The target's only tryptophan sits at the very end of its chain, in a binding site built mostly from β-strands. This target is a tail protein from a viral metagenome, possibly just one domain of it, and the binder is a 63-residue minibinder. All structures here are computed, and each mutant's outcome is inferred from how a model rates its interface, with nothing measured.

Target sequence: MASDVSSSAVIREVNLVGGKLLQVYFTEASGVDDTDYFSIDMASYGGRLLKGVLGFIHTTEHSIVAAEQPTTAVSTTTVTVTIGGSTDNKARYYEIMFW

Starting binder: QEVRSFEDLIDALFEANLRFDREVRRRRGRPLSSVARFRLDGQEVVQFLEFRDGQFSLRLEVQ

Predicted structure:
């Protein structure tokens, strides 16, 4: 059931002093599930060394924002982020920091 | 700061990161830290930003 959901990601780039931050957002309608994954080429954003990743999930109405730490794998300048947690089809937000 | 949706929270975090970066640059890279609090549906997300020794650090917590 693991799918590459990179095409569903809404990405915003933040240039910071001393680094690069990407904000990655998946809407509830994107239908991303636990174990799905996306890939970011840091070199395309001028970076090469992953500094950190964190993630949040937003559940439905009367909803809970909760931390949801994904797992990561790095191959050269590509970081692959695997969506964690037990809840499918919820909005998810990630911050990916590298330099 | 009160936000009305998850998307508005994301936008607020984005703007706070940009605002912090501008302040670091205005201060010519001198050390700076800030804490921002955003409330969504009764939950609070706390953003910790720090610039020190040429490095930006970010941490987000849900409380």
């Amino acid at each position: 059931m693991a799918s590459d959901v990179s095409s569903s990601a809404v990405i915003r780039e933040v240039n910071l002093v001393g680094g690069k931050l990407l904000q990655v957002y998946f809407t509830e309608a994107s239908g991303v599930d636990d174990t799905d994954y996306f890939s970011i080429d840091m070199a395309s954003y001028g970076g090469r060394l992953l500094k950190g990743v964190l993630g949040f999930i937003h559940t439905t109405e009367h909803s809970i924002v909760a931390a949801e730490q994904p797992t990561t794998a790095v191959s050269t300048t590509t970081v692959t982020v695997t969506i964690g947690g037990s809840t499918d089809n919820k909005a998810r937000y990630y911050e990916i920091m590298f330099w | 700061q009160e936000v009305r949706s998850f998307e508005d929270l994301i936008d607020a975090l984005f703007e706070a990161n940009l605002r912090f970066d501008r302040e670091v640059r205005r201060r010519r890279g001198r050390p700076l830290s800030s804490v921002a609090r955003f409330r969504l549906d009764g939950q609070e997300v706390v953003q910790f930003l720090e610039f020190r020794d040429g490095q930006f650090s970010l941490r987000l917590e849900v409380q």

Substitutions always refer to the binder, and the starting design is the first lead.

## Mutant 1

What happens with I10T+F14D, both in the helix?

Prediction: The modelled interface deteriorates sharply, leaving no reliable pose. Binder I10 lies against target Y25 and Y93, and binder F14 covers target R12, V14 and Q23. Smaller, polar replacements probably leave this surface poorly covered.

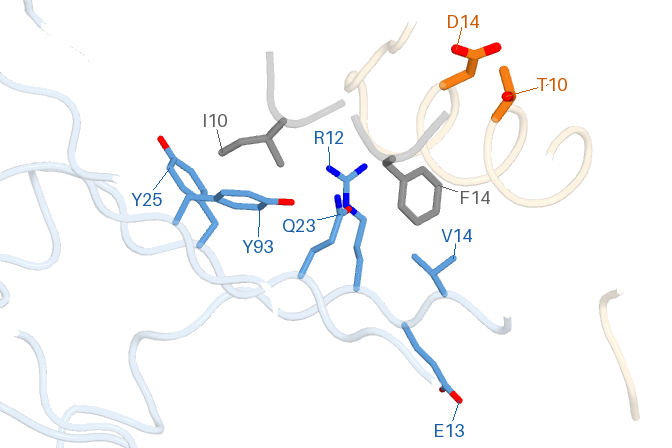
I10T+F14D overlaid on the lead's pose near target R12, V14, Y25 and Y93, with old side chains gray, new ones orange and target residues blue. Here and below, any dashes link polar atoms that lie close in one sampled model; the discussion ignores those that don't recur across predictions.

## Mutant 2

How does F6L+N17D+Q55S+L60V fare?

Prediction: It ranks far worse and cannot be placed with confidence. Binder F6 nestles among target Y25, F56, H58, V65, A91 and Y93. Binder N17 touches target L21, Q55 meets target W99, and L60 meets target L54 and F56. Three side chains shrink and one gains a charge, so the cause is unresolved.

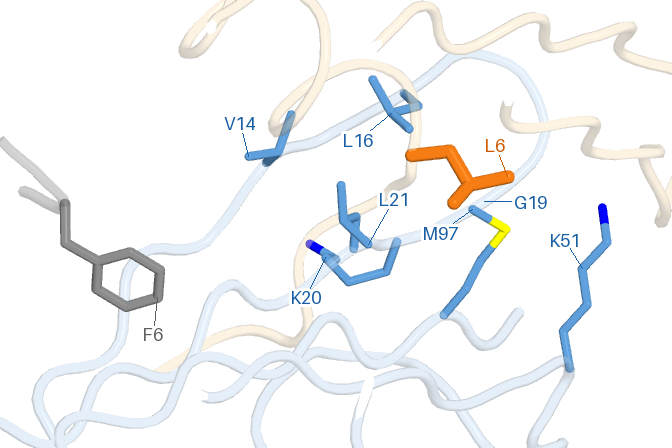
F6L overlaid on the lead's pose, with target V14, L16, L21, K51 and M97 drawn.

## Mutant 3

What does F14K+L58Q do?

Prediction: Computed binding drops steeply, with no dependable pose. The helix loses its ring over target V14, while binder L58, which rests on target L54, E95 and M97, turns polar. Placing an amide against leucine and methionine may be costly.

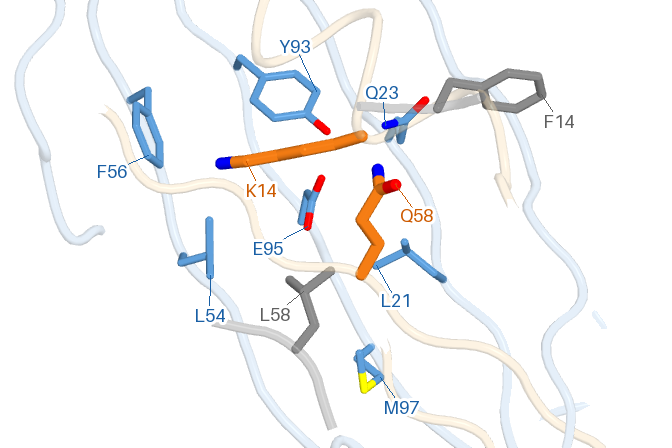
F14K+L58Q overlaid on the lead's pose near target Q23, L54, E95 and M97.

## Mutant 4

Does D11W+L13Q help or hurt?

Prediction: The pair is predicted to be very harmful, and the docking becomes uncertain. Tryptophan cannot replace the salt bridge from binder D11 to target R12, and glutamine is a more polar partner for target Y93 than binder L13. Either loss could matter.

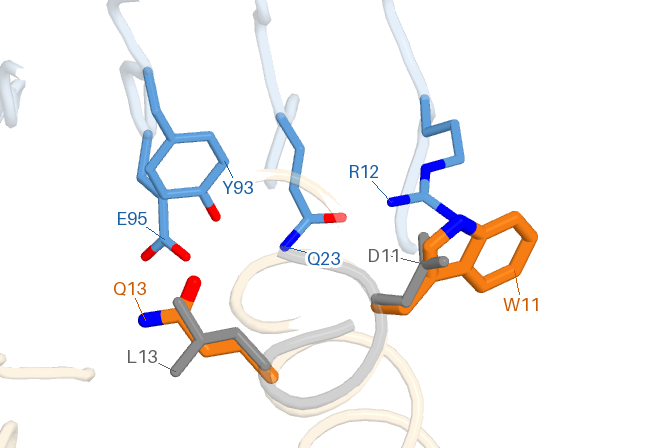
D11W+L13Q overlaid on the lead's pose near target R12, Q23, Y93 and E95.

## Mutant 5

Where does N17L+L58A rank?

Prediction: It ranks better and becomes the current lead. Binder N17 touches only target L21, whereas leucine also reaches target V14, a plausible hydrophobic gain. Binder A58 gives up most of the packing on target L54, E95 and M97, so bulk there appears dispensable in this setting. New hydrogen bonds join the backbone of binder I10 to target Q23, and the backbones of binder F56 and target G18.

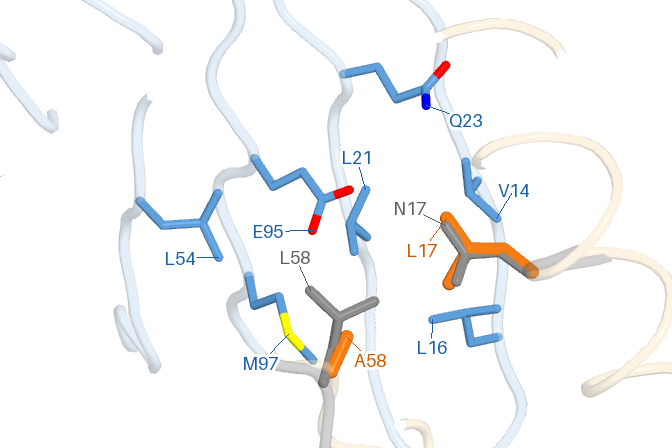
N17L+L58A beside target V14, L21, L54, E95 and M97.

## Mutant 6

What follows from F14R+F56V?

Prediction: The modelled interface improves, and both substitutions are carried forward. Binder R14 keeps the ring's contacts with target V14 and Q23 and hydrogen-bonds to the backbone of target E13, although it brings like charge near target R12. Binder V56 still touches target L16, but its backbone pairs with target V17 instead of G18. Valine favors strands, which may help this pairing. Binder L18 also gains target V14, and binder Q55 bonds to target K51.

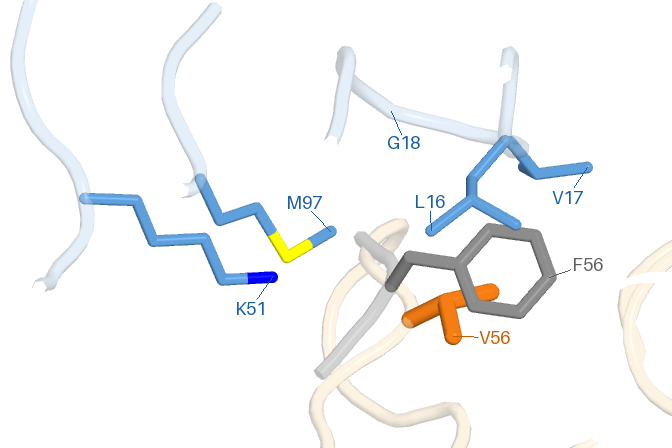
F56V beside target L16, V17, G18 and K51.

## Mutant 7

How does the current lead respond to F6D+S57E?

Prediction: Binding is predicted to weaken greatly, and no convincing pose emerges. Binder S57 only grazes target K51 and M97, while binder F6 is surrounded by target residues including Y25, H58, V65 and Y93. Burying a carboxylate there is the likelier problem, though it is not tested alone.

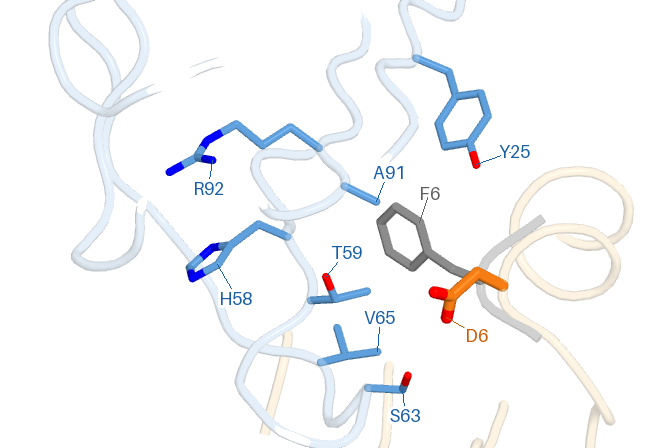
F6D overlaid on the lead's pose near target Y25, H58, V65 and A91.

## Mutant 8

What about F6L+E7F?

Prediction: The pair is predicted to be harmless, ranking about level, and is not adopted. Binder L6 retains only target H58 from the ring's many neighbors. Binder F7 lies on target Y25 without the hydrogen bond that glutamate makes. The new ring may offset the lost one, but the contacts do not fully explain the tie.

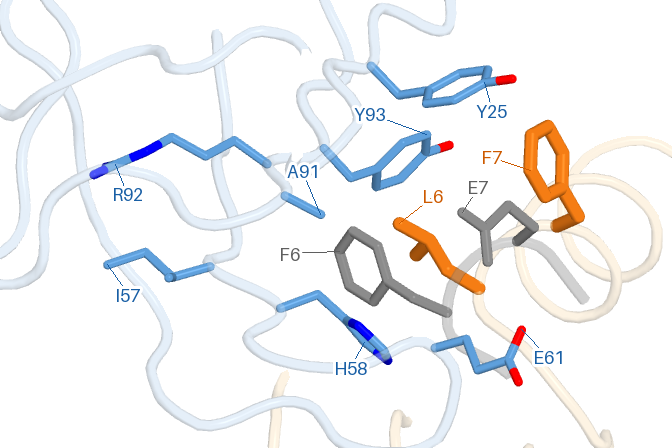
F6L+E7F beside target Y25, H58, A91 and Y93.

## Mutant 9

What is the effect of R14L+D21L?

Prediction: The mutant ranks much worse, without a trustworthy pose. Binder R14 and D21 hydrogen-bond to the backbone of target E13 and V17, respectively, and leucine side chains can do neither. Added hydrophobicity does not seem to compensate.

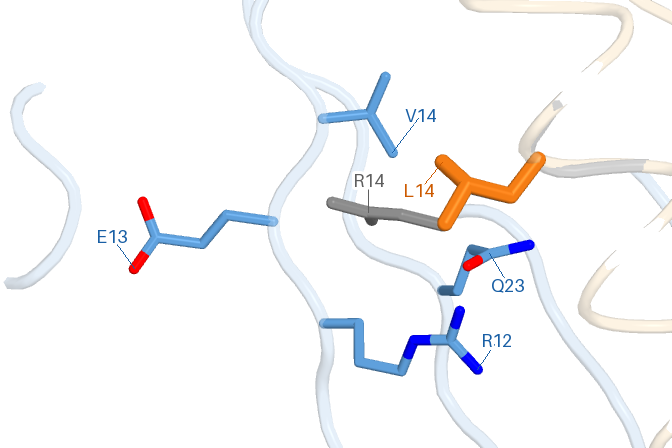
R14L overlaid on the lead's pose near target R12, E13, V14 and Q23.

## Mutant 10

How does E7M+S34A+L60V+V62P compare?

Prediction: Computed binding goes up, making this the current lead. Binder M7 stays on target Y25 without glutamate's hydrogen bond, and position 34 has no steady target contact before or after. Binder V60 packs against target F56, where leucine only brushed target Y93. Binder P62 keeps target V65 and A66 and trades A67 for F56. Better coverage of that target ring is a plausible reason, but no substitution can claim sole credit.

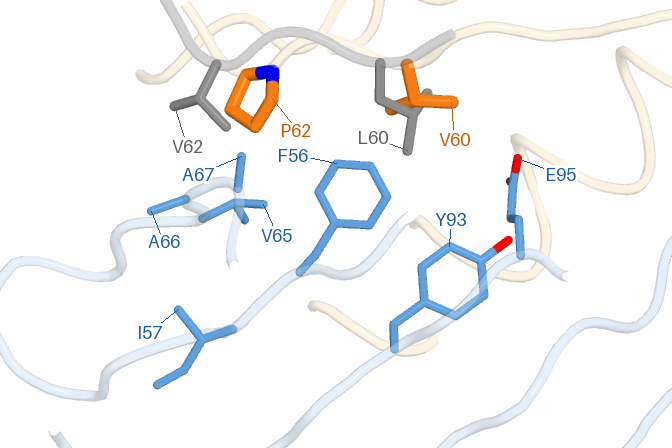
L60V+V62P beside target F56, V65, A66 and A67.

## Mutant 11

Which way does V24F+L40V move the interface?

Prediction: The modelled interface deteriorates severely and loses its defined pose. Binder V24 only skims target V17, and binder L40 skims target H58, S63 and V65. Such light contacts do not explain the result, which might reflect disturbed packing within the binder.

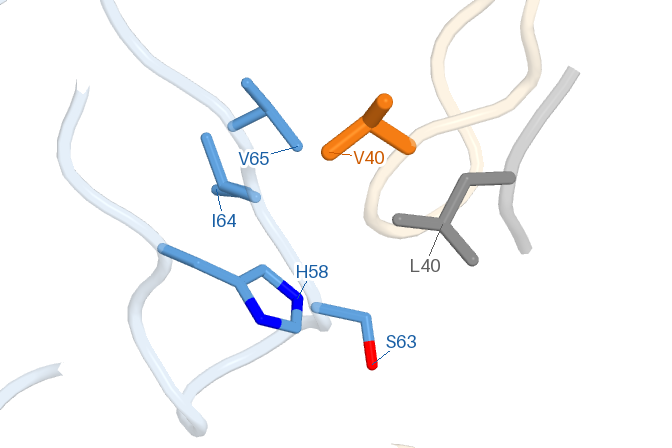
L40V overlaid on the lead's pose near target H58, S63, I64 and V65.

## Mutant 12

What comes of F6M+D21S+R25K+D41T?

Prediction: The set is predicted to be strongly harmful, with no credible docking. It removes the binder's ring from between target Y25, H58 and Y93. It also alters binder D21 and R25, which both contact target V17, and binder D41, which hydrogen-bonds to target S63. Several small losses may add up.

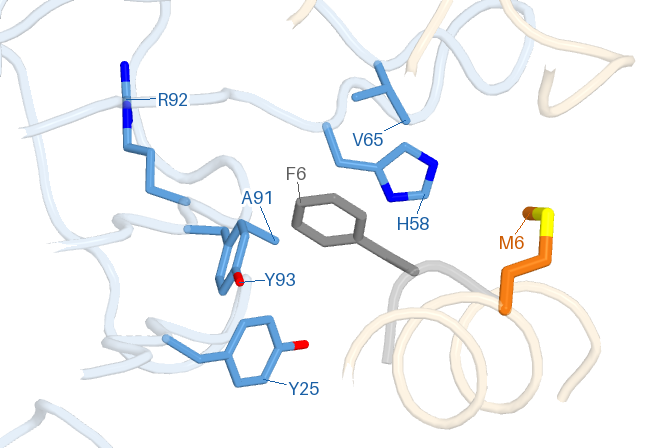
F6M overlaid on the lead's pose near target Y25, H58, V65 and Y93.

## Mutant 13

Is Q55R+P62I a gain or a loss?

Prediction: It ranks worse. Binder R55 keeps target W99 and adds G18, but loses glutamine's hydrogen bond to target K51, a lysine it may also repel. Binder I62 touches the same target F56, V65 and A66 as proline, so the contacts point toward position 55, though proline's rigidity could count too.

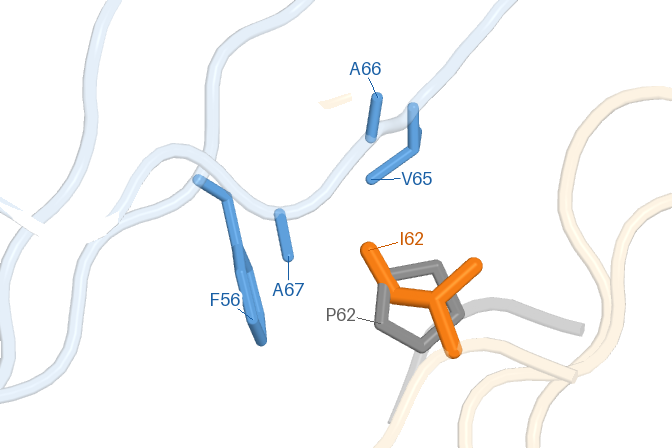
P62I beside target F56, V65, A66 and A67.

## Mutant 14

What does F6Y+L40M bring?

Prediction: Computed binding goes down. Binder Y6 hydrogen-bonds to the backbone of target R92 and Y93, but loses phenylalanine's packing on target Y25 and V65. Binder M40 reaches further than leucine, settling on target H58, H62 and I64, while binder Q43 loses its packing and hydrogen bond at target V65. The new contacts apparently fail to repay those losses.

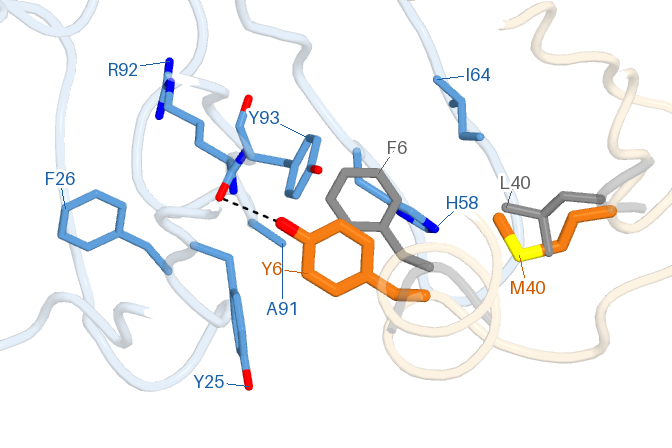
F6Y+L40M beside target Y25, H58, I64, R92 and Y93.

## Mutant 15

How does R59M+V60Y turn out?

Prediction: It is predicted to weaken binding drastically, leaving the pose unsettled. Binder R59 hardly reaches target L54, while binder V60 sits directly against target F56. Tyrosine may be too large for a space that accepts valine or leucine.

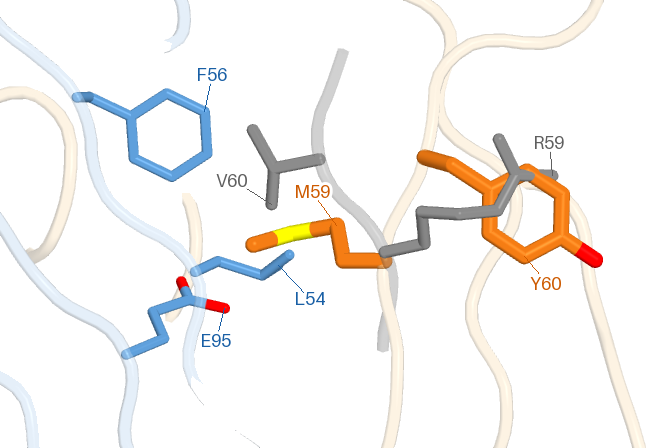
R59M+V60Y overlaid on the lead's pose near target L54, F56 and E95.

## Mutant 16

What changes with R14M+V56F?

Prediction: The modelled interface deteriorates. Binder M14 keeps target V14 and Q23 and packs on target R12 without arginine's like charge. Restoring binder F56 keeps target L16 and regains a backbone hydrogen bond to target K51, but loses both packing and backbone pairing with target V17. Binder L17 also leaves target L16. The lost pairing is a plausible cause, though the two substitutions are not separated.

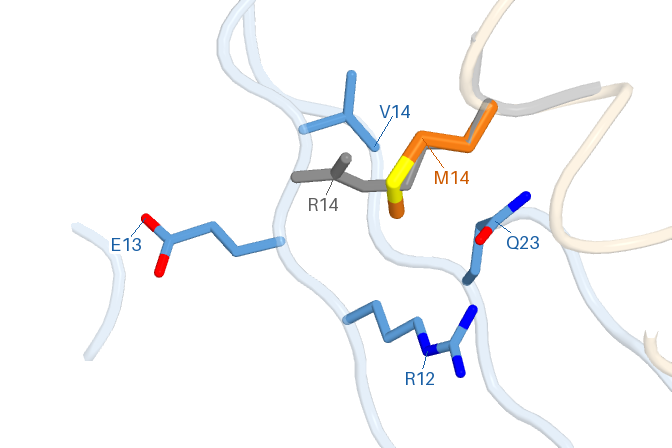
R14M beside target R12, E13, V14 and Q23.

## What this target wants

The best design is mutant 10, which carries E7M+F14R+N17L+S34A+F56V+L58A+L60V+V62P. It ranks far better than the start, and its interface is predicted with confidence.

Final binder: QEVRSFMDLIDALREALLRFDREVRRRRGRPLSAVARFRLDGQEVVQFLEFRDGQVSARVEPQ

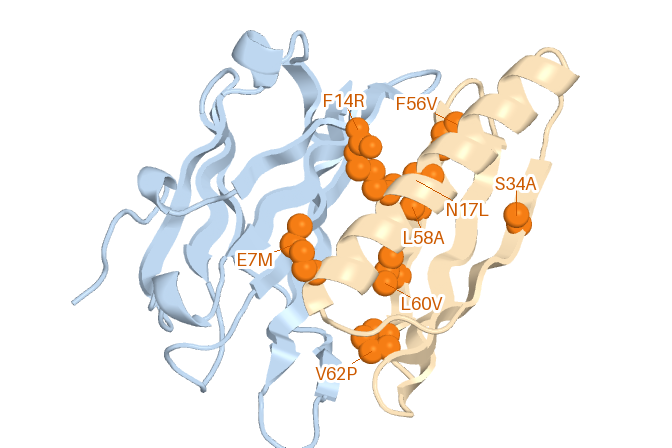
The final complex, with the target pale blue, the binder pale orange and side chains that differ from the start as orange spheres.

Along the binder's helix, the predictions favor hydrophobic F6, M7, I10 and L13 over the patch around target Y25 and Y93, and L17 on target V14, L16 and L21. Polar partners accompany them, with binder D11 pairing with target R12 and binder D21 bonding to the backbone of target V17. Binder R14 is accepted despite the nearby positive charge, lying along target V14 and Q23.

On the binder's strands, the predictions favor compact side chains: V56 pairing with target V17, and V60 and P62 against target F56, with alanine sufficient at 58. Neutral Q55 suits target K51 and W99, while binder D41 and Q43 hydrogen-bond to target S63 and V65.

They disfavor mutants that put charge at binder position 6, shorten and polarize 10, remove the carboxylates at 11 or 21, or add rings at 24, 56 or 60. Every substitution is tested in company, so these single-position preferences remain inferences.